A nanobody against a Leptospira DUF192 protein

A tryptophan on a strand is the most distinctive residue of this site on the target, a DUF192 domain-containing protein from Leptospira. The site also takes in other aromatic side chains, part of a helix, and loops bearing acidic residues. The binder is a nanobody (VHH).

Target sequence: MFTRFCLSFLLFLVVVCKQAESFPSQTNTPEILFGSVADRVLKLEIANSPSTRATGLMYRTKLGEDEGMLFVFPRPDYLNFWMKNTLIPLSIGYFSEDMRLLESFDMKPNQTDEVYNASRPAMYALEVNQGWFAKHKIGKDAVLTLERKVSAKD

Starting binder sequence: EVQLVESGGGLVQPGGSLRLSCAASGFTFSSSWMSWVRQAPGKGLEWIGRISASGRTRYNPSLESLVTISRDNSKNTLYLQMNSLRAEDTATYYCARDNYDPDKRYFIRSEVVWGQGTTVTVSS

Backbone model:
């Protein structure tokens, strides 16, 4: 009954002490999936936890032409993004809970003086290379489609 | 504990001026974005404007000519200067921390920290 060792002897006993802590997975392996806005395919890195959303694309030096980061929130809210330590010129698209584009902004890199405010509650934010929405003529109500469902981990 | 304490409210005549203060404690004020918001009696919240950590301001367009937001990082104090006050400017005025973290890419409105408010009454 080796799994029944009590913690009282060398802290390896778990059965009586209910202190069996799993070894937490501390990997920061990015979750990657394919999606599209309207009919334009994107390879997406998913930021769906407080830590991955907080970092975003900070410190990155490049982003592929049809690559992006999708920020996933636990519920709709007024989102406010800035470009702290974010070196790549980006555009951001705010998407409703129904995954429809509400608005987009071109964001000035590497500064904290501008905040890019969602004017309506959004549940998703998509960051792509600056000008991507305009290049593909993607406007309000464009549908974000993902190859699988993703949810916020918080 | 994060605390925001507004002061400087009171009775003022129409056409008058008033400067509100917000004393901040329990966080790094100099790296935080701050806002002013007001609520007239029986009305919803109205955003007045915000000031970045570096002192850059943005205002509600309907109020832009009437207000000035400033900060003194050495005193951990946010200011709202109001001029040419009118009866419709009667409200409770709140300062707010926009929950900026230097290691974050965003904040959400529901995570904003609010002060207790100070009441301004504009009356002849």
């Amino acid at each position: 009954m080796f799994t029944r060792f009590c913690l009282s002897f060398l802290l390896f006993l778990v059965v009586v002490c209910k202190q069996a802590e799993s070894f937490p997975s501390q990997t920061n392996t990015p979750e990657i999936l394919f999606g599209s806005v309207a009919d334009r395919v994107l390879k997406l890195e998913i930021a769906n936890s407080p830590s991955t959303r907080a970092t975003g694309l900070m410190y990155r030096t490049k982003l592929g032409e049809d690559e992006g980061m999708l920020f996933v929130f636990p519920r709709p809210d007024y989102l406010n993004f800035w470009m702290k330590n974010t070196l790549i010129p980006l555009s951001i698209g705010y998407f409703s809970e129904d995954m429809r584009l509400l608005e987009s902004f071109d964001m000035k890199p590497n500064q904290t003086d501008e905040v890019y405010n969602a004017s309506r509650p959004a549940m998703y934010a998509l960051e792509v290379n600056q000008g991507w929405f305009a290049k593909h003529k993607i406007g309000k109500d464009a549908v974000l489609t993902l190859e699988r469902k993703v949810s916020a981990k918080d | 504990e994060v605390q925001l304490v507004e002061s400087g409210g009171g009775l003022v005549q129409p056409g008058g001026s008033l400067r509100l203060s917000c004393a901040a404690s329990g966080f790094t004020f100099s790296s935080s974005w701050m806002s002013w918001v007001r609520q007239a009696p029986g009305k919803g919240l109205e955003w007045i404007g915000r000031i970045s950590a570096s002192g850059r301001t943005r205002y509600n367009p309907s109020l832009e000519s009437l207000v000035t937001i400033s900060r003194d990082n050495s005193k951990n104090t946010l200011y709202l200067q109001m001029n040419s006050l009118r009866a419709e400017d009667t409200a409770t005025y709140y300062c707010a921390r926009d929950n900026y973290d230097p290691d974050k890419r965003y904040f959400i409105r529901s995570e904003v920290v609010w002060g207790q408010g100070t009441t301004v009454t504009v009356s002849s």

Numbering runs sequentially along each chain and follows no antibody scheme. Nothing here is measured: the complexes are predicted, and each effect on binding is computed from them.

At the start, the binder's CDR3 runs along the target, with R105, F107 and R109 pairing backbone to backbone with target W82, N80 and Y78, respectively. CDR1 and CDR2 meet the target loop around D113 and E114. Each variant is built on the incumbent, the best design so far, and compared with it.

The first substitution is R109L in CDR3, where the arginine rests against target Y78 and hydrogen-bonds to its backbone. The predicted interaction gains a great deal of strength over the starting design, and this variant becomes the incumbent. Leucine keeps the same contacts, while the binder's framework joins in: the L45 backbone bonds to target Y78, and W47 settles against target Y78 and N117. Binder R56 stops packing against target D113. A shorter, uncharged side chain may let the framework close in around the tyrosine.

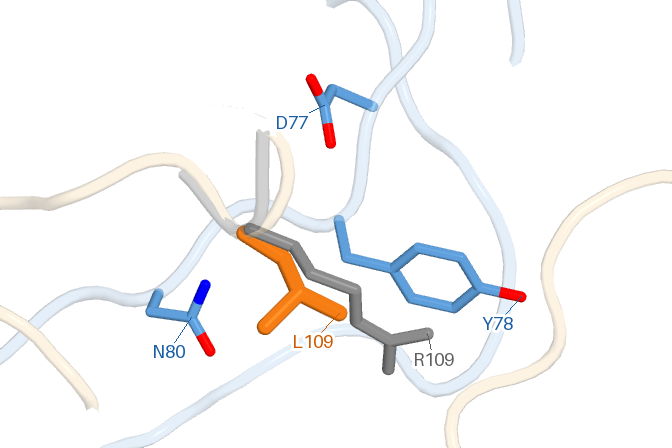
R109L beside target D77, Y78 and N80, with the old side chain in gray, the new one in orange and target residues in blue. In every panel, a dashed line is a polar contact in that particular model; only those that persist from model to model count as bonds in the text.

The next variant combines R58H in CDR2 with R105S and I108F in CDR3. In the incumbent, R58 touches target F105 and bonds to N117, and I108 lies against target F73 and D77. Binder R105 contacts target A54, M58 and F81, hydrogen-bonds to W82 and T86, and forms a salt bridge with E127. After these substitutions, the binder is predicted to bind far more loosely. No reliable pose emerges. Losing the arginine networks is a plausible cause, but the substitutions cannot be separated.

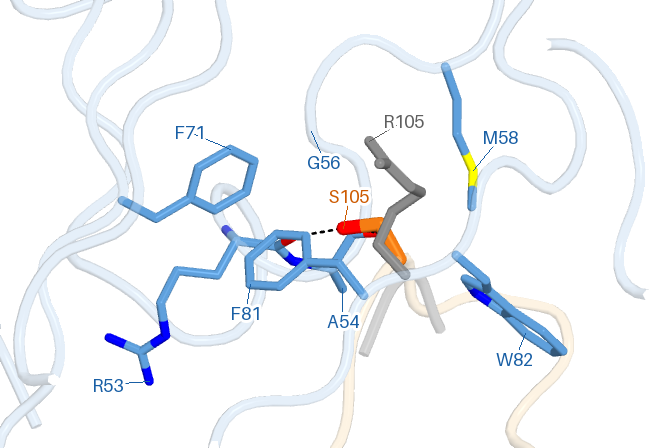
R105S among target A54, M58, F81 and W82.

L109H and S110Y alter neighboring CDR3 positions. The leucine sits against target Y78, and the serine hydrogen-bonds to target D77 through both backbone and side chain. Note on this pair: predicted binding goes down sharply. The binder cannot be placed with confidence, so contacts offer no explanation, though a tyrosine may be too large for the serine's place.

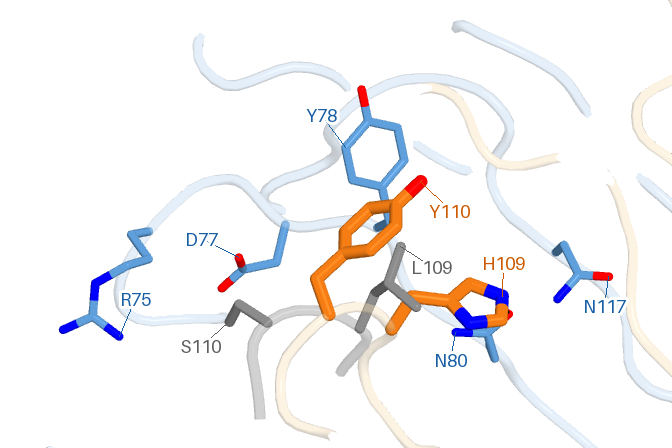
L109H and S110Y near target R75, D77 and Y78.

Y106V is paired with L109D. In CDR3, Y106 bonds to target R53 and nestles among R53, A54, F73 and F81, while binder L109 contacts target Y78. For this variant, predicted affinity relative to the incumbent falls steeply. Valine loses the bond to target R53 and the contact with A54. Aspartate keeps the leucine's contacts and adds a bond to target N80, yet the framework contacts gained with R109L disappear. This suggests that a charge of either sign at binder position 109 hinders the framework's approach.

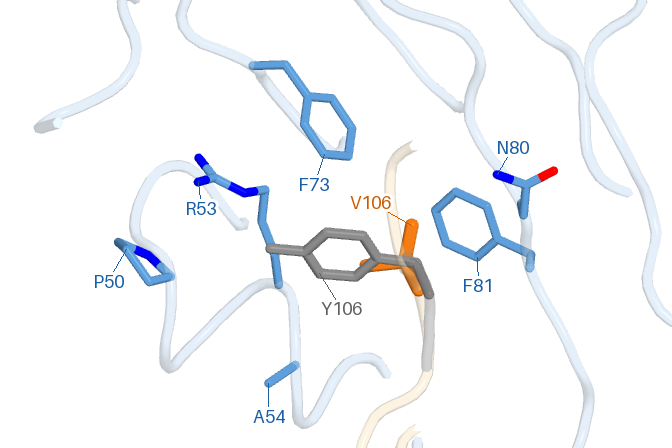
Y106V with target R53, A54, F73 and F81.

S110N changes only the serine that bonds to target D77. The modelled interaction loses strength against the incumbent. Asparagine still bonds to that aspartate and presses against it, but the backbone hydrogen bond is gone. The larger side chain probably nudges the binder's main chain out of position.

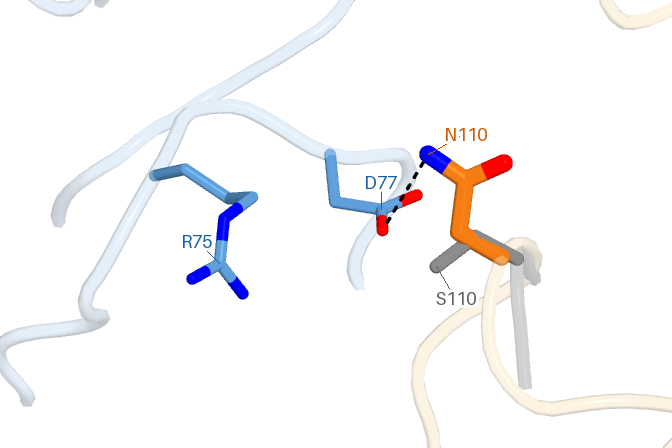
S110N beside target R75 and D77.

R50L replaces a CDR2 arginine that leans on target V115 and hydrogen-bonds to its backbone and to target N117. After R50L, the binder is expected to bind more loosely. Leucine retains only the nonpolar contact with V115, apparently offering nothing in exchange for the lost bonds.

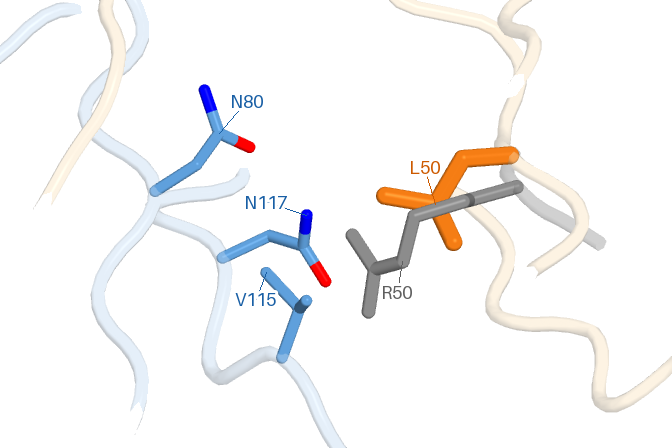
R50L with target N80, V115 and N117.

R58Y replaces the CDR2 arginine that touches target F105 and bonds to the backbone and side chain of target N117. Note on R58Y: computed binding goes down by a wide margin. Tyrosine loses those contacts and only grazes target D113 and E114. A rigid ring seems unable to reproduce arginine's reach and hydrogen bonding here.

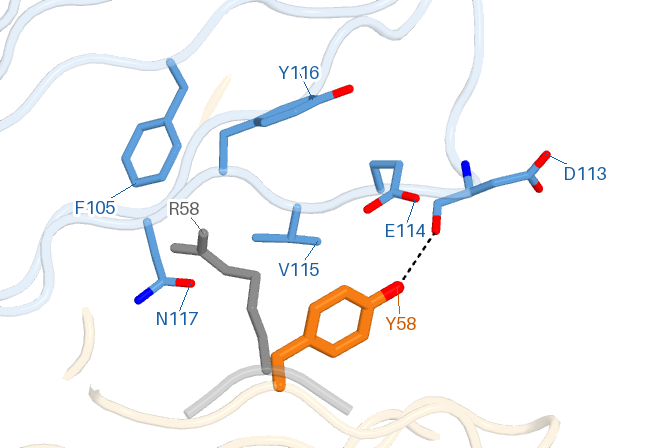
R58Y with target F105, D113, E114 and N117.

Y106V returns, now with I108Q. The tyrosine bonds to target R53 and contacts A54, F73 and F81, and the isoleucine covers target F73 and D77. For this variant, modelled affinity falls relative to the incumbent. Glutamine touches the same residues as isoleucine, but valine again gives up the R53 bond and the A54 contact, and binder R105 slips off target F81. Either an underfilled space or a polar amide beside a phenylalanine could account for the loss.

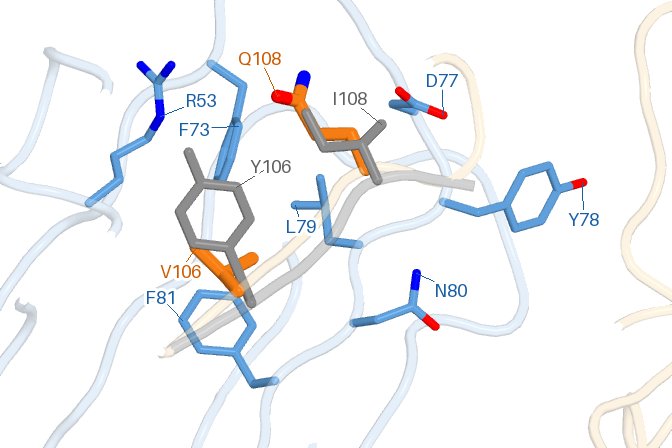
Y106V and I108Q with target R53, F73, D77 and F81.

R56S, R58Q and R105E replace three binder arginines. R56, in CDR2, forms salt bridges with target D113 and E114, R58 bonds to target N117, and R105 pairs with target E127. The predicted interaction loses much of its strength against the incumbent, and the complex has no dependable arrangement. Removing positive charges that face acidic residues, while adding a glutamate near one, is likely unfavorable, though each substitution's share is unknown.

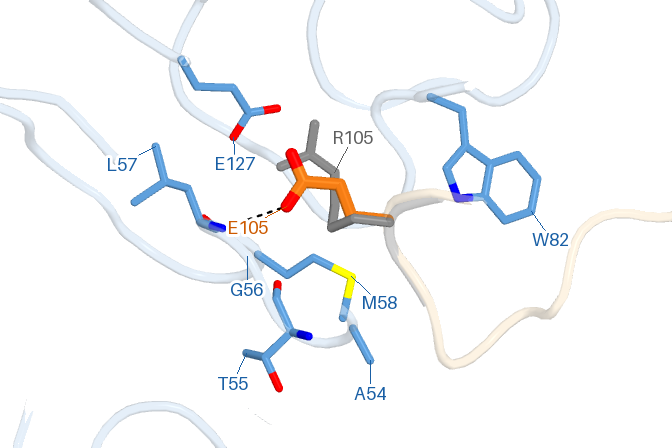
R105E with target A54, M58, W82 and E127.

Y100I changes a CDR3 tyrosine that lies against target W82 and V115. After Y100I, the binder is predicted to bind about as before, and the incumbent stays. Isoleucine keeps the tryptophan contact and drops the valine contact, so an aromatic ring appears dispensable here.

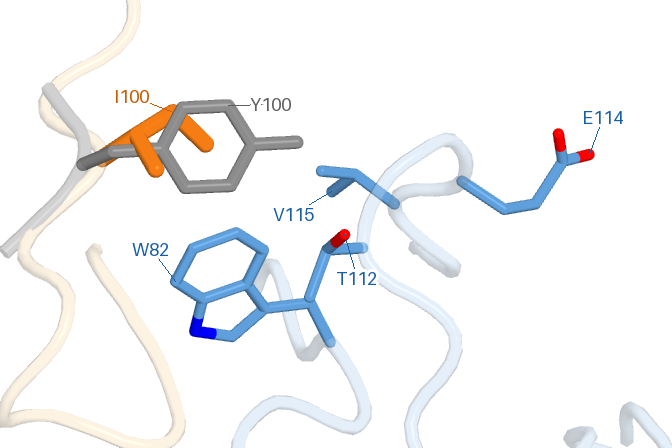
Y100I beside target W82 and V115.

W33V in CDR1 comes with S54R in CDR2. The tryptophan spans target D113, E114 and V115, while the serine only brushes D113. Note on these substitutions: predicted binding goes down. Valine finds no lasting contact, arginine stays at the fringe of D113 without a salt bridge, and binder R105 loses contact with target F81. The tryptophan's packing seems to go unreplaced.

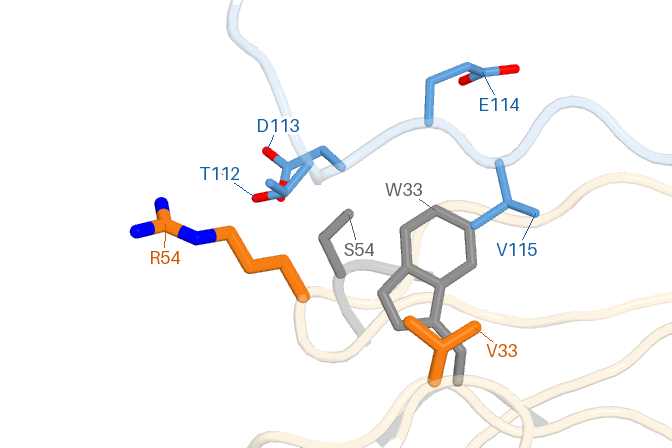
W33V and S54R along target T112, D113, E114 and V115.

S54Y, R105T and Y106I are tried together. The serine is marginal to target D113, the arginine reaches target W82, T86 and E127, and the tyrosine sits among target R53, F73 and F81. For this variant, expected affinity falls far below the incumbent's. The pose is too uncertain to read. Putting short, branched residues at adjacent, heavily engaged CDR3 positions may unseat the loop.

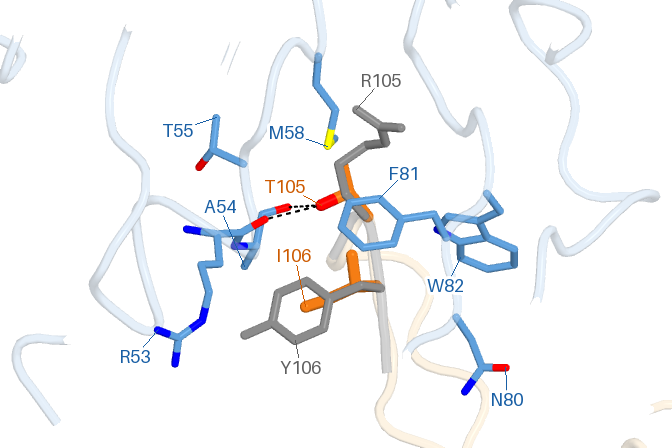
R105T and Y106I with target R53, M58, F81 and W82.

P102V, I108H and L109W all lie in CDR3. The proline skims target M58, W82, K84 and N85, the isoleucine contacts target F73 and D77, and the leucine pairs with the backbone of target Y78. The computed interaction is much weaker than the incumbent's. New hydrogen bonds join the V102 backbone to target K84 and H108 to target D77. However, W109 lies against target Y78 and N80 without the backbone pairing, binder S110 releases target D77, and binder Y100 leaves target W82. Added bulk may push the loop out of alignment.

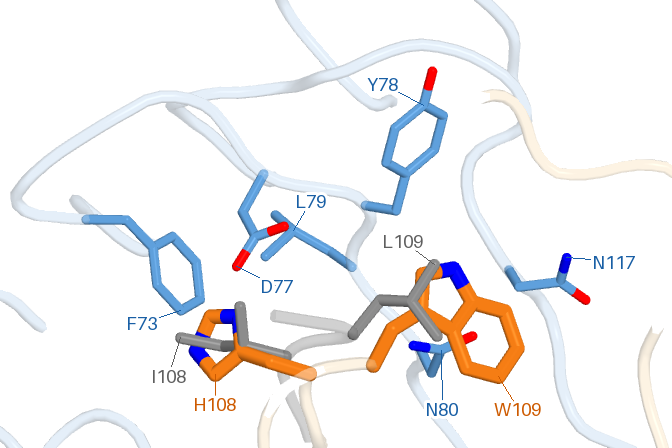
I108H and L109W with target F73, D77, Y78 and N80.

R50W is combined with R105N. The first arginine bonds to target V115 and N117, and the second holds the network that includes target A54, W82, T86 and E127. After both substitutions, the binder is expected to bind much as before, and neither is carried forward. Tryptophan rests on V115 and N117. Asparagine loses the salt bridge but keeps the M58 contact, the W82 backbone pairing and the T86 bond. Among other shifts, binder Y100 gains target K84, and binder R58 trades the backbone of target N117 for that of V115. Arginine at binder position 105 is thus replaceable in this setting, although a gain from one substitution could hide a loss from the other.

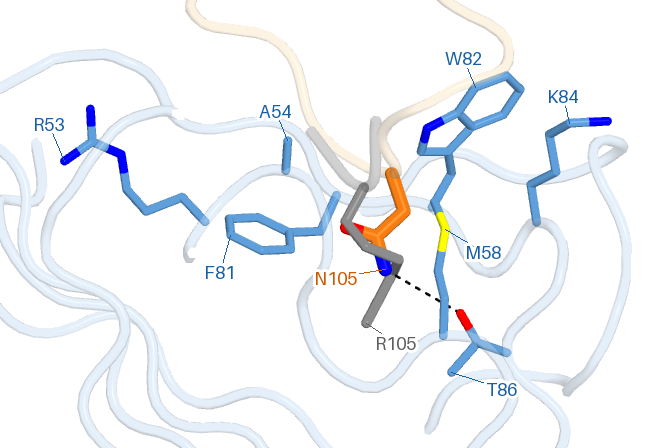
R105N with target M58, W82, K84 and T86.

K104E reverses the charge of a CDR3 residue that touches target A54 and bonds through its backbone to target W82. Note on K104E: modelled binding stays put, as does the incumbent. Glutamate makes the same contacts, which presumably do not depend on the charged tip.

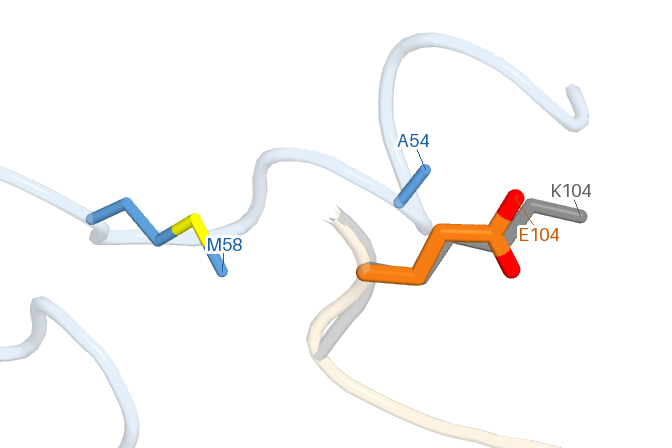
K104E beside target A54 and M58.

W33H, Y100V and I108L form the next variant. The tryptophan covers target D113 through V115, the tyrosine contacts target W82 and V115, and the isoleucine meets target F73 and D77. For this variant, predicted affinity rises, and it becomes the incumbent. Histidine bonds to the backbone of target T112 and touches D113, valine keeps W82, and leucine keeps F73 and D77. Binder S52 gains a bond to target D113, while binder W47 loses target S119. The new polar contacts or a better leucine fit may help, but no substitution is isolated.

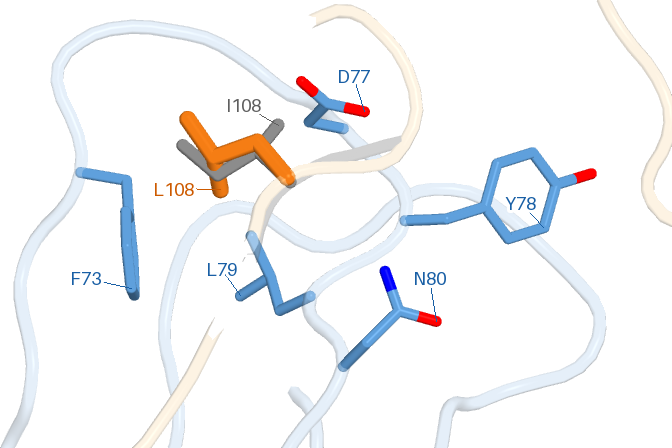
I108L with target F73, D77 and Y78.

D103I changes a CDR3 aspartate in only glancing contact with target A54 and M58. The predicted interaction keeps roughly the incumbent's strength, and the substitution is not retained. Isoleucine is just as peripheral, which probably explains why so different a side chain matters so little.

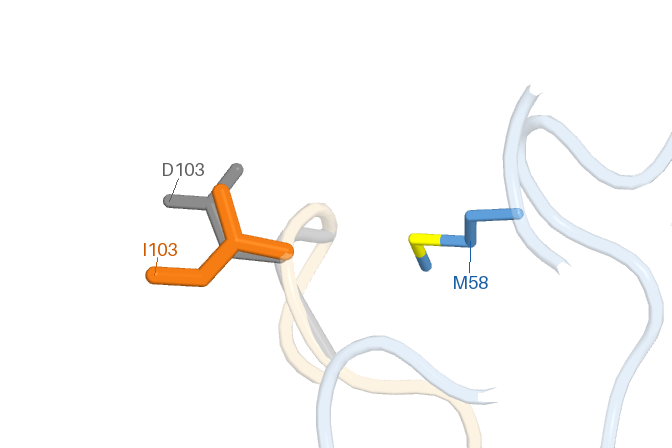
D103I near target M58.

R50F is paired with V112S. In the incumbent, the arginine bonds to target N80, N117 and the V115 backbone, while the CDR3 valine has no persistent target contact. After these substitutions, the binder is predicted to bind tighter, and both are kept. Phenylalanine lies against target V115 and N117, and serine remains off the interface. Binder W47 regains target S119 but loses a backbone bond to Y78, and binder H33 lets go of target T112 and D113. A flat ring may cover this patch well enough to replace arginine's bonds where leucine could not, which also fits the R50W variant. An indirect effect of V112S cannot be excluded.

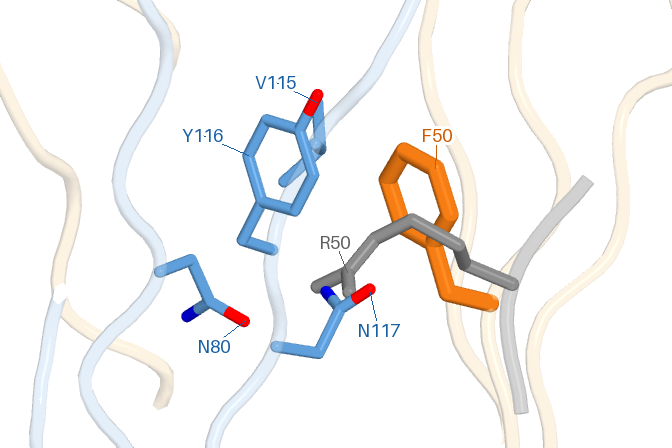
R50F with target N80, V115, Y116 and N117.

This last variant is the best overall, with predicted binding far better than the start. It carries W33H, R50F, Y100V, I108L, R109L and V112S.

Final binder sequence: EVQLVESGGGLVQPGGSLRLSCAASGFTFSSSHMSWVRQAPGKGLEWIGFISASGRTRYNPSLESLVTISRDNSKNTLYLQMNSLRAEDTATYYCARDNVDPDKRYFLLSESVWGQGTTVTVSS

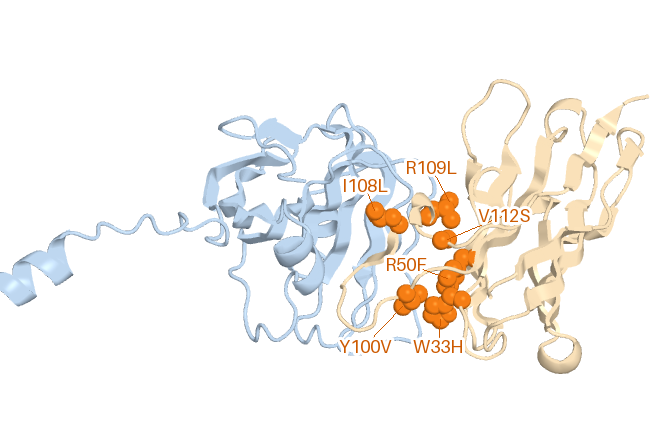
The final complex, with the target in pale blue, the binder in pale orange and side chains that differ from the start as orange spheres.

Against this target, the predictions favor a CDR3 whose positions 105, 107 and 109 pair with the backbone of target W82, N80 and Y78. Leucine at 109 gives the clearest gain, accompanied by binder L45 and W47 closing on target Y78. The preferred neighbors are a small serine at 110 for target D77, an aliphatic residue at 108 for target F73, and tyrosine at 106 for target R53 and F81. Arginine at 105 reaches target T86 and E127, though asparagine is tolerated alongside R50W. In CDR2, the predictions favor arginine at 58 for target N117 and, less certainly, an aromatic ring at 50 over target V115, with R56 retained opposite target D113 and E114.

Binder positions 100, 103 and 104 accept the changes tried. The substitutions to avoid on direct predicted evidence are R58Y, R50L and S110N, along with a return to arginine at 109. Combined variants also argue against polar or bulky residues at 109 and short, branched ones at 106. In these models, a new hydrogen bond does not rescue a variant that gives up the backbone pairing or the framework contacts around target Y78.